This target is the hemerythrin-like domain-containing protein from Rhodospirillaceae bacterium, and the binder is a nanobody; each chain is numbered sequentially from its first residue.

Target sequence: MASKIGFVEWQDSFELGYQPLDDSRRFLVESLNDLSRALGDGDYSEGGRLSLRFINAARRHFAREEDILEVIEFPGREDHKAHHGKLITIAKNLEKLCQDHPDPEDVNRGFLELMNMLLDDVIQGDQDFRDYLPRD
Starting binder sequence: QVQLQESGGGLVQPGGSLRLSCAASGSNLSDSSTGWYRQVPGKERELVATIFGLGITIFADSARGRFTISRGNAKNTVYLQMNNLKPEDTAVYYCWSFNRRLSYERTWGQGTQVTVSS

Folding the sequences together gives this model.
């Protein structure tokens, strides 16, 4: 039975109540869980691939979210964009760490930073604009 | 602005326990991501544990199963309970907090020394 490194199950309390954003937010969290499993197995080739998949999905999601925040005139939209940029930078660093002669300690440290940053966004930061979103 | 004050560090024998406290002023920690980094001189800081809103927690592998993190009720304080301490846990432990409504950057305490030595 393999140990998990940084695993978070999606919870109803994470939901904004706006399906288009919630679907991709859930996908990002589940992608981190997949990445955690690969890294816990020492599969750094898979870890690199999953990191790139996460980056691409996160860019698409953040672009959609930021467009919505602009349309609804959310006052904190620039703060949100800045946080998204930092998250992408952390994810790119993790992808790099998985490539050439991966050091398990550096990889685990990088992954934990990524998870910390995404969970802060999902659990707390995104909730700031929930009441501005259209209802389904 | 937010100010953080750590306490609870000290000298302890291997296998012993310590509880670190991080008391905040200028913000409610229940609205923040709050956690602990540690640093051995000459090495990079490493994340030890984080507690988020809703009480969700994450831990570094080196801490999992030995450390717990919790938020005090109306004391606006986050605790790190460290059990079964090992010499490798010797470091300066820094509390940090992040609430992007207040700042784009983490706020840091000044650190508290933990020394595990026989």
């Amino acid at each position: 039975m393999a140990s998990k490194i940084g695993f978070v199950e999606w919870q109803d309390s994470f939901e904004l109540g706006y399906q288009p954003l919630d679907d991709s937010r859930r996908f990002l969290v589940e992608s981190l869980n997949d990445l955690s499993r690969a890294l816990g197995d020492g599969d750094y080739s898979e870890g690199g691939r999953l990191s790139l998949r996460f980056i691409n999905a996160a860019r698409r999601h953040f672009a959609r979210e930021e467009d919505i925040l602009e349309v609804i005139e959310f006052p904190g939209r620039e703060d949100h964009k800045a946080h998204h940029g930092k998250l992408i930078t952390i994810a790119k660093n993790l992808e790099k760490l998985c490539q050439d002669h991966p050091d398990p300690e550096d990889v685990n440290r990088g992954f934990l930073e990524l998870m910390n940053m995404l969970l802060d966004d999902v659990i707390q930061g995104d909730q700031d604009f929930r009441d501005y979103l259209p209802r389904d | 602005q937010v100010q953080l004050q750590e306490s609870g560090g000290g000298l302890v024998q291997p296998g012993g326990s310590l509880r670190l406290s991080c008391a905040a002023s200028g913000s409610n920690l229940s609205d923040s991501s709050t956690g602990w980094y540690r640093q051995v001189p000459g090495k990079e800081r490493e994340l030890v544990a984080t507690i988020f809103g809703l009480g969700i927690t994450i831990f570094a592998d080196s801490a999992r199963g030995r450390f717990t993190i919790s938020r005090g009720n109306a004391k606006n304080t986050v605790y790190l309970q460290m059990n079964n301490l090992k010499p490798e846990d010797t470091a300066v432990y820094y509390c940090w907090s992040f609430n992007r409504r207040l700042s784009y950057e983490r706020t840091w305490g000044q650190g508290t020394q933990v020394t595990v030595s026989s």

Every structure and every verdict on binding here is computed, and no laboratory measurement stands behind any of them.

## Trial 1: S32D + F52Y

True or false: S32D + F52Y makes the binder a weaker binder of the target? True, and by a large margin in the prediction, so the template stays as it is. S32, in CDR1, only grazes the target's Q124, and D32 does the same. F52, in CDR2, lies against the target's N116, L119, D120 and I123. Y52 gains hydrogen bonds to N116, side chain and backbone, but no longer rests against it. Elsewhere, the binder's I58 loses L112 and its R100 loses a salt bridge with D121. Perhaps the added polarity sits badly here, but two changes arrive together, and this trial can't separate them.

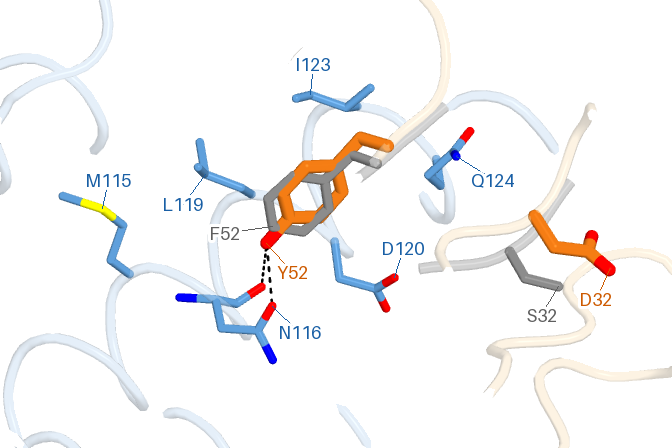
S32D and F52Y in close-up, with the old side chains gray, the new ones orange and the target's M115, N116, L119, D120, I123 and Q124 blue. Each close-up shows one of several predicted models, with close polar atoms joined by dashes; some don't hold up in repeat predictions, and the text doesn't count them.

## Trial 2: S33N + F59V

Which direction does predicted binding move with S33N + F59V? Downward, and far; the template is unchanged. S33, in CDR1, is a small side chain hydrogen-bonded to the target's D120. F59, at the end of CDR2, has only slight contact with L112. In the variant, the model can't place either new residue with confidence, so there are no reliable new contacts to read. One inference is that the larger N33 doesn't fit where serine does, though F59V may share the blame.

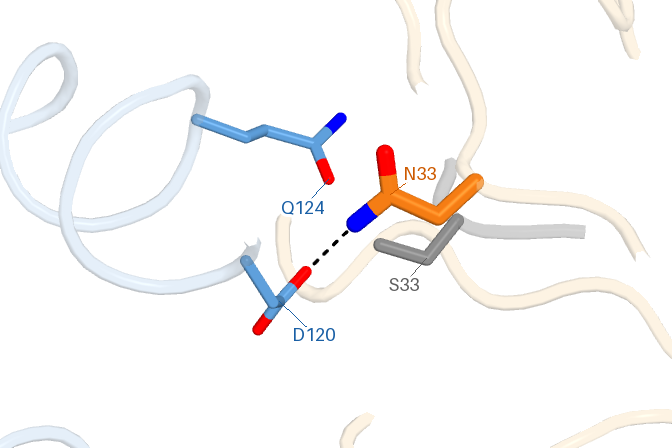
S33N in close-up, with the target's D120 and Q124.

## Trial 3: F52Y

Would the F52Y variant bind the target better or worse than the template? Far worse, says the prediction, and the template stands. Now the tyrosine is on its own. Y52 keeps all of F52's packing, against the target's N116, L119, D120 and I123, and adds hydrogen bonds to the side chain and backbone of N116. What goes missing is around it: the binder's L47 and W96 both come away from N116, and I58 comes away from L112. It seems that one extra hydroxyl, in a spot that suits a purely greasy ring, disturbs the neighbors more than its hydrogen bonds repay.

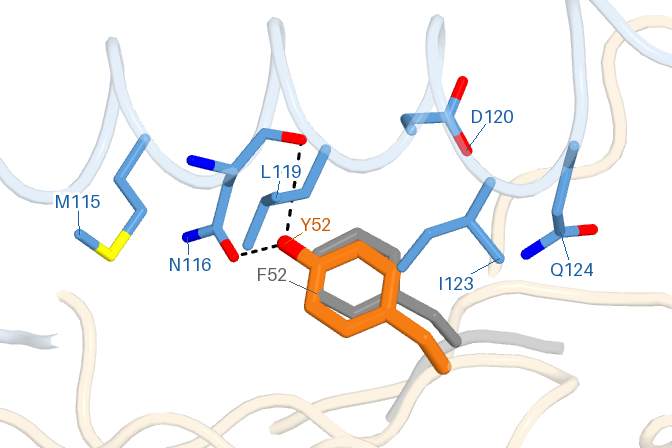
F52Y in close-up, with the target's M115, N116, L119, D120, I123 and Q124.

## Trial 4: I56A + I58T

Is the I56A + I58T variant worse at binding than the template? Yes, far worse by prediction, and it isn't carried forward. Both isoleucines belong to CDR2. I56 nestles against the target's F14 and I123, while I58 covers L112, M115 and N116. The model places neither replacement confidently. Alanine is much smaller than isoleucine, and threonine is smaller and more polar, so the likely loss is greasy surface facing a greasy patch. How the damage divides between the two positions stays open.

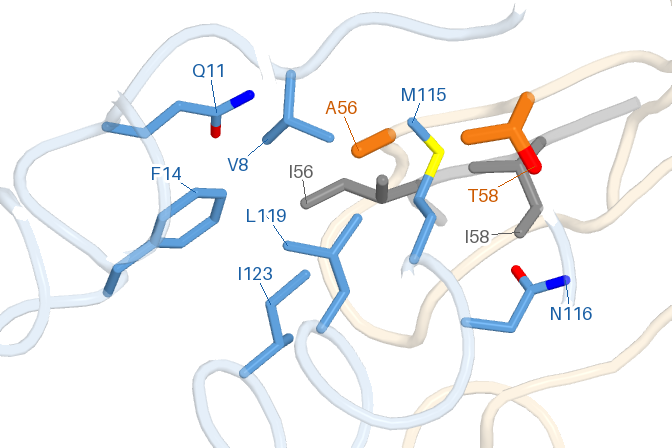
I56A and I58T in close-up, with the target's V8, Q11, F14, M115, N116, L119 and I123.

## Trial 5: S32L + S33T

True or false: swapping in S32L + S33T weakens the binder? True; the predicted drop is large, and the template holds. These are neighbors in CDR1. S32 has only a glancing contact with the target's Q124, while S33 holds a hydrogen bond to D120. Neither L32 nor T33 is placed with confidence. Threonine could still form a hydrogen bond in principle, so losing that ability can't be the explanation. Added bulk in this part of the loop is a plausible one, but the pair can't tell us which residue matters more.

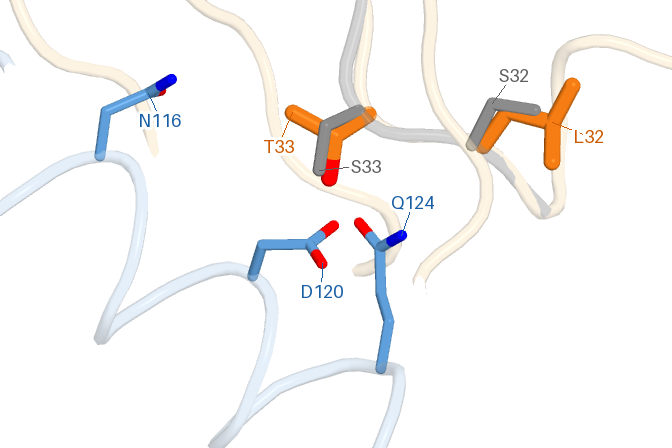
S32L and S33T in close-up, the variant laid onto the earlier design's pose, with the target's N116, D120 and Q124.

## Trial 6: T50Y + G53Q

Which way does T50Y + G53Q push predicted binding? Sharply downward, so the template remains. T50, at the start of CDR2, sits against the target's N116 and hydrogen-bonds to it. G53, further along the loop, reaches Q124 through a backbone hydrogen bond. Neither Y50 nor Q53 gets a trustworthy position in the model. Both newcomers are much larger than what they replace, and crowding is the natural suspicion. Which of the two does the harm, this trial can't say.

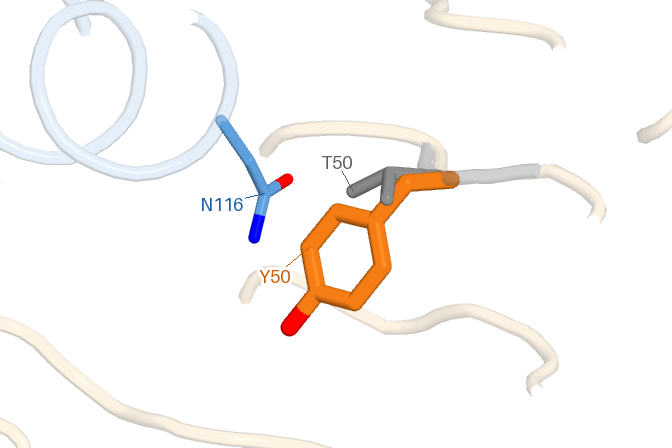
T50Y in close-up, the variant laid onto the earlier design's pose, with the target's N116.

## Trial 7: D31A + I58V

Does the D31A + I58V variant come out better or worse than the template? Far worse, in the prediction, and the template is kept. D31, in CDR1, skims the target's Q124, and A31 does likewise. At position 58 in CDR2 the contacts do change: isoleucine touches L112, M115 and N116, but valine reaches only M115. The binder's L47 also lets go of N116. Valine is one carbon shorter, which may explain the thinner coverage. Whether losing the charge at position 31 adds to the harm isn't visible in the contacts.

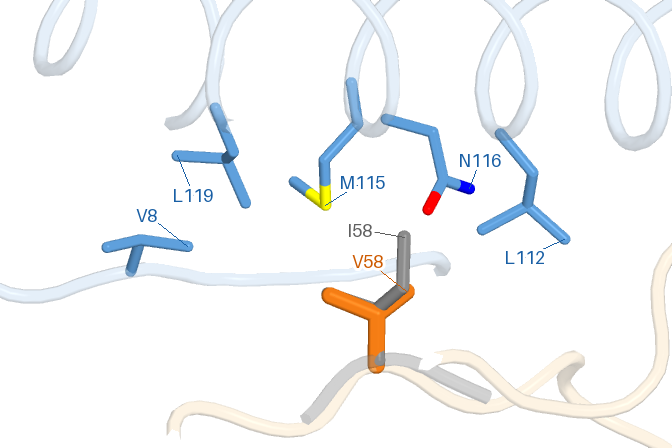
I58V in close-up, with the target's V8, L112, M115, N116 and L119.

## Trial 8: S33R

Is the S33R variant a worse binder than the template? Yes, much worse by prediction, and the change is dropped. S33 hydrogen-bonds to the target's D120. You might expect arginine, with its positive charge, to do well beside an aspartate. Yet the model finds no reliable position for R33, so no salt bridge can be claimed. Arginine is long and bulky where serine is small, and the probable problem is room: opposite charge helps only if the side chain fits.

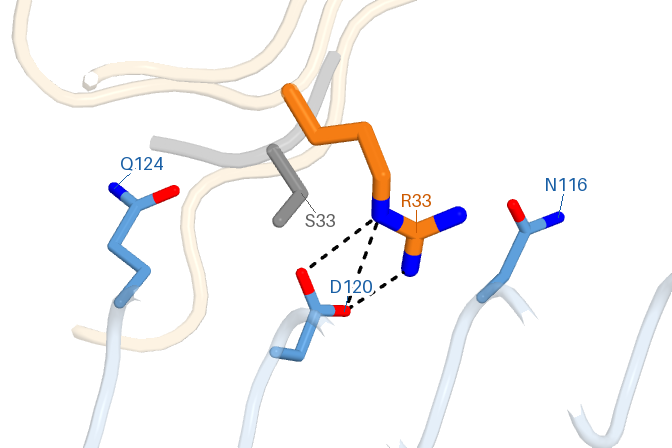
S33R in close-up, with the target's N116, D120 and Q124.

## Trial 9: I58V

True or false: I58V alone makes a weaker binder? True, it is predicted to be plainly weaker, and the template stays. V58 keeps its contact with the target's M115 but gives up L112 and N116, and the binder's W96 also leaves N116. A new touch between the binder's D61 and the target's K4 doesn't make up for it. The shorter side chain probably leaves part of the greasy surface uncovered.

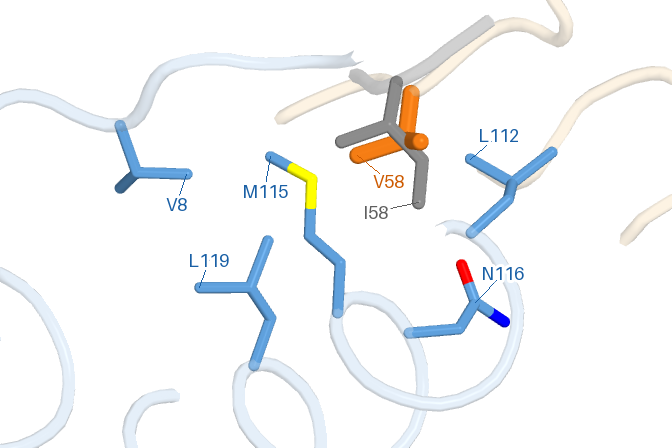
I58V in close-up, with the target's V8, L112, M115, N116 and L119.

## Trial 10: G53P + F59S

Which direction does predicted binding take with G53P + F59S? Upward, and this variant becomes the new template. In CDR2, G53 gives up its backbone hydrogen bond to the target's Q124, and P53 lies against I123 instead. F59 only brushes L112; S59 brushes I5 as well. In CDR3, the backbones of F98 and R100 now hydrogen-bond to Q124, while R100 loses its links to H83 and D121. Proline is stiffer than glycine, and a steadier loop may help, but the two changes share the credit.

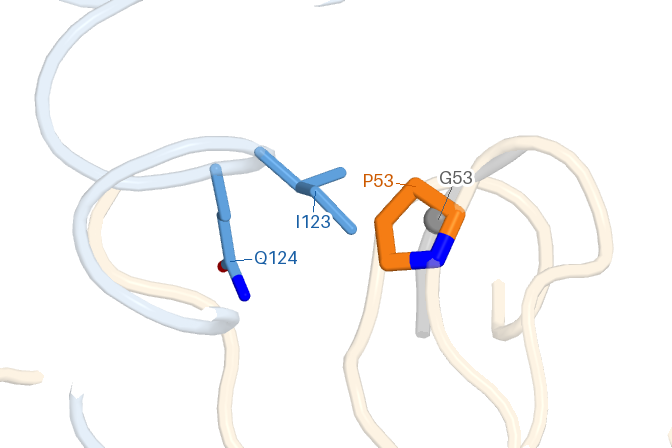
G53P in close-up, with the target's I123 and Q124.

## Trial 11: P53L + W96N

Would P53L + W96N improve on the template or fall short of it? It falls short, by a plain margin in the prediction, so P53 and W96 stay. L53 shifts from the target's I123 to Q124. In CDR3, W96 rests its broad ring on N116, whereas N96 finds no steady partner. Salt bridges rearrange too: the binder's E46 takes over R109 from E44, and R106 gains D120. Y37 loses its packing on E113, and F98 its backbone hydrogen bond to Q124. The lost aromatic surface is a reasonable suspect, though not an isolated one.

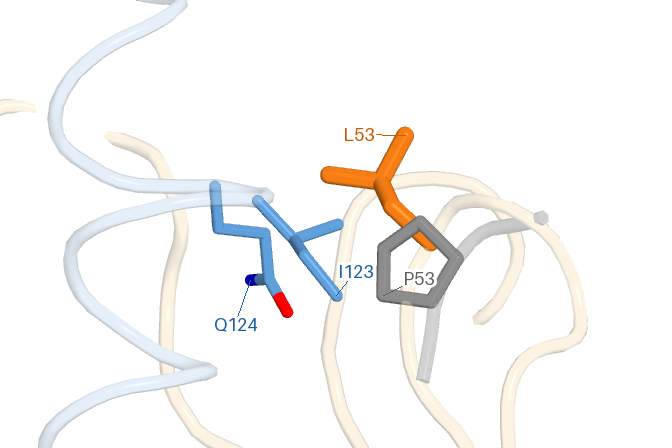
P53L in close-up, with the target's I123 and Q124.

## Trial 12: D31Q + I56V

Is the D31Q + I56V variant worse than the template? No, it's predicted to be better, and it becomes the new template. The direct contacts hardly move. Q31 still just meets the target's Q124, and V56 still covers F14 and I123. Further off, the binder's R100 regains a hydrogen bond to H83 and a salt bridge with D121, while E46 replaces E44 as the partner of R109. Valine evidently keeps enough greasy surface at position 56, but the contacts don't show which change brings the gain.

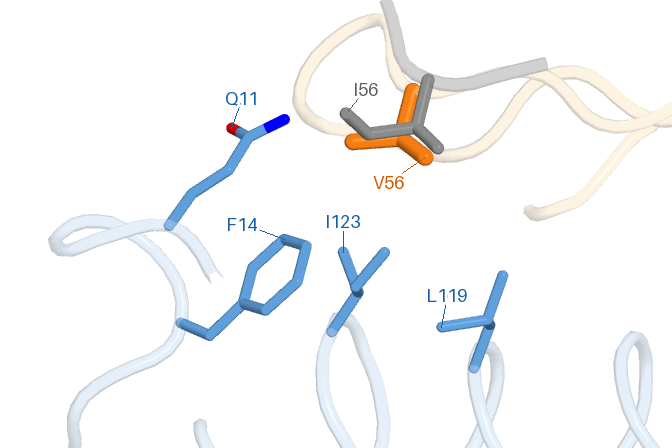
I56V in close-up, with the target's Q11, F14, L119 and I123.

## Trial 13: I58L

True or false: I58L weakens the binder? False; predicted binding barely shifts, and the template carries on with I58. Leucine meets the same target residues as isoleucine: L112, M115 and N116. The two side chains have the same number of carbons and are equally greasy, only branched differently, which probably explains why one stands in for the other.

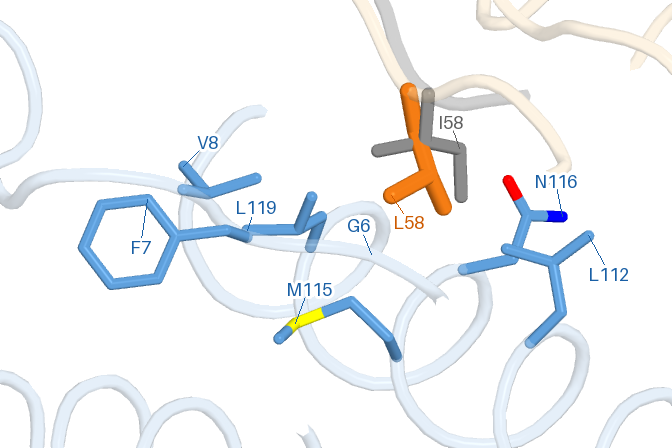
I58L in close-up, with the target's G6, F7, V8, L112, M115, N116 and L119.

## Trial 14: R100M

Which direction does binding move with R100M? Upward, the prediction says, and M100 joins the template. On paper this CDR3 change gives up a lot: R100 has hydrogen bonds to the target's H80 and H83 and a salt bridge with D121. M100 keeps the packing on H83 and G125 and the backbone hydrogen bond to Q124. Meanwhile the binder's I58 gains G6 and its D61 gains I5, while E46 loses R109. Perhaps arginine's charge costs nearly as much to bury as its polar contacts return, a price that uncharged methionine avoids.

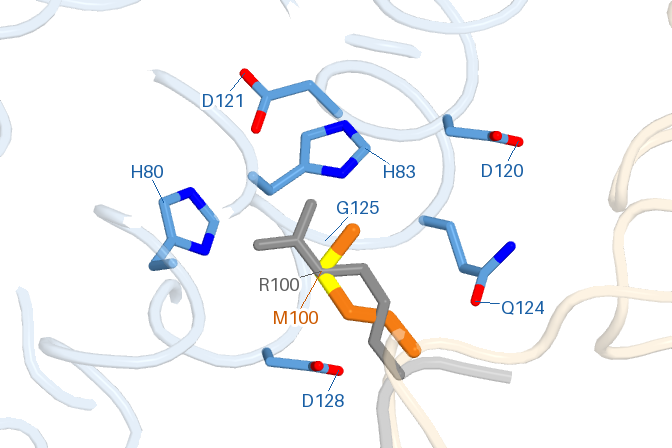
R100M in close-up, with the target's H80, H83, D120, D121, Q124, G125 and D128.

## Trial 15: F98W + V56T

Does the F98W + V56T variant bind better or worse than the template? Far worse, by prediction, and neither change is kept. V56 sits against the target's V8, F14 and I123. F98, in CDR3, covers H83 and D120 and hydrogen-bonds to Q124 through its backbone. The model is sure of neither T56 nor W98. Threonine is close to valine in size but more polar, and tryptophan is bulkier than phenylalanine. Either could be at fault, and the pair doesn't say which.

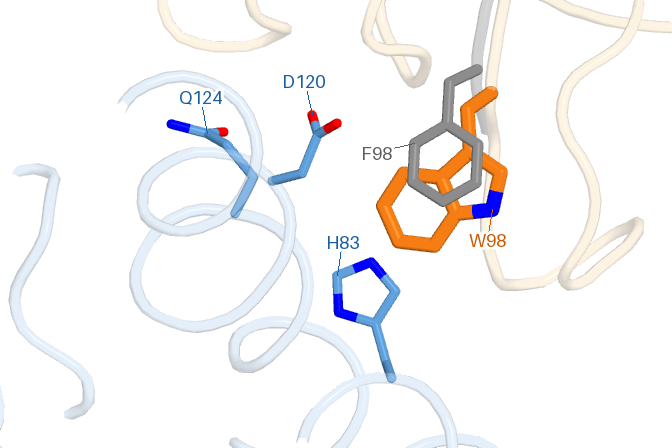
F98W in close-up, with the target's H83, D120 and Q124.

## The design that stands

The best design overall is the template left by R100M. It carries D31Q, G53P, I56V, F59S and R100M, and is predicted to bind far better than the starting binder.

Final binder sequence: QVQLQESGGGLVQPGGSLRLSCAASGSNLSQSSTGWYRQVPGKERELVATIFPLGVTISADSARGRFTISRGNAKNTVYLQMNNLKPEDTAVYYCWSFNMRLSYERTWGQGTQVTVSS

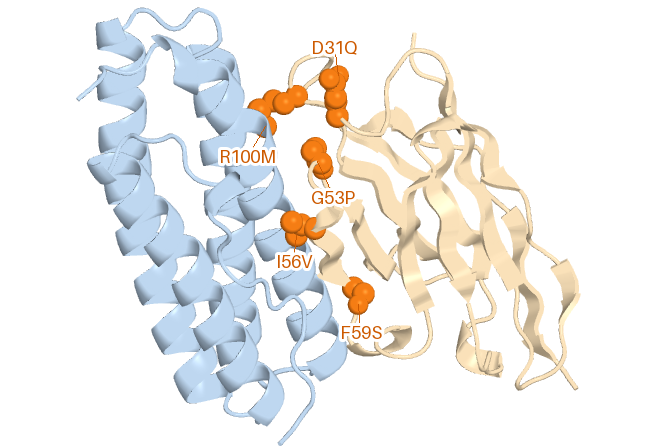
The whole final complex, with the target pale blue, the binder pale orange and the side chains that differ from the start shown as orange spheres.

## What this target wants from a binder

So what do the predictions favor? First, a greasy CDR2 laid along the target's V8, F14, L112, M115, L119 and I123. Position 52 wants phenylalanine; tyrosine fails there even alone. Position 58 wants a full-sized greasy side chain: isoleucine and leucine serve equally, and valine falls short. Position 56 accepts isoleucine or valine, while alanine and threonine appear only in failing pairs.

Second, small residues where space seems tight. Serine at 33, beside the target's D120, is best left alone: arginine fails by itself, and asparagine and threonine fail in company. Threonine at 50, against N116, looks worth keeping, though its one replacement was tested alongside another change. Proline at 53 arrives in a winning pair, so its own share is unproven.

Third, a CDR3 that offers aromatic surface and little needless charge. W96 over N116 and F98 over H83 and D120 both look valuable, with the caution that each was changed only in a pair. At 100, methionine beats arginine on its own, so a charged residue with several polar contacts isn't automatically the better choice.

Finally, the final model keeps salt bridges from the binder's E44 to R109, R101 to D128 and R106 to E113. No trial changes those residues, so keeping them is sensible caution, not a tested lesson. What to avoid is clearer: extra polarity at 52, trimming at 58, and bulk at 33.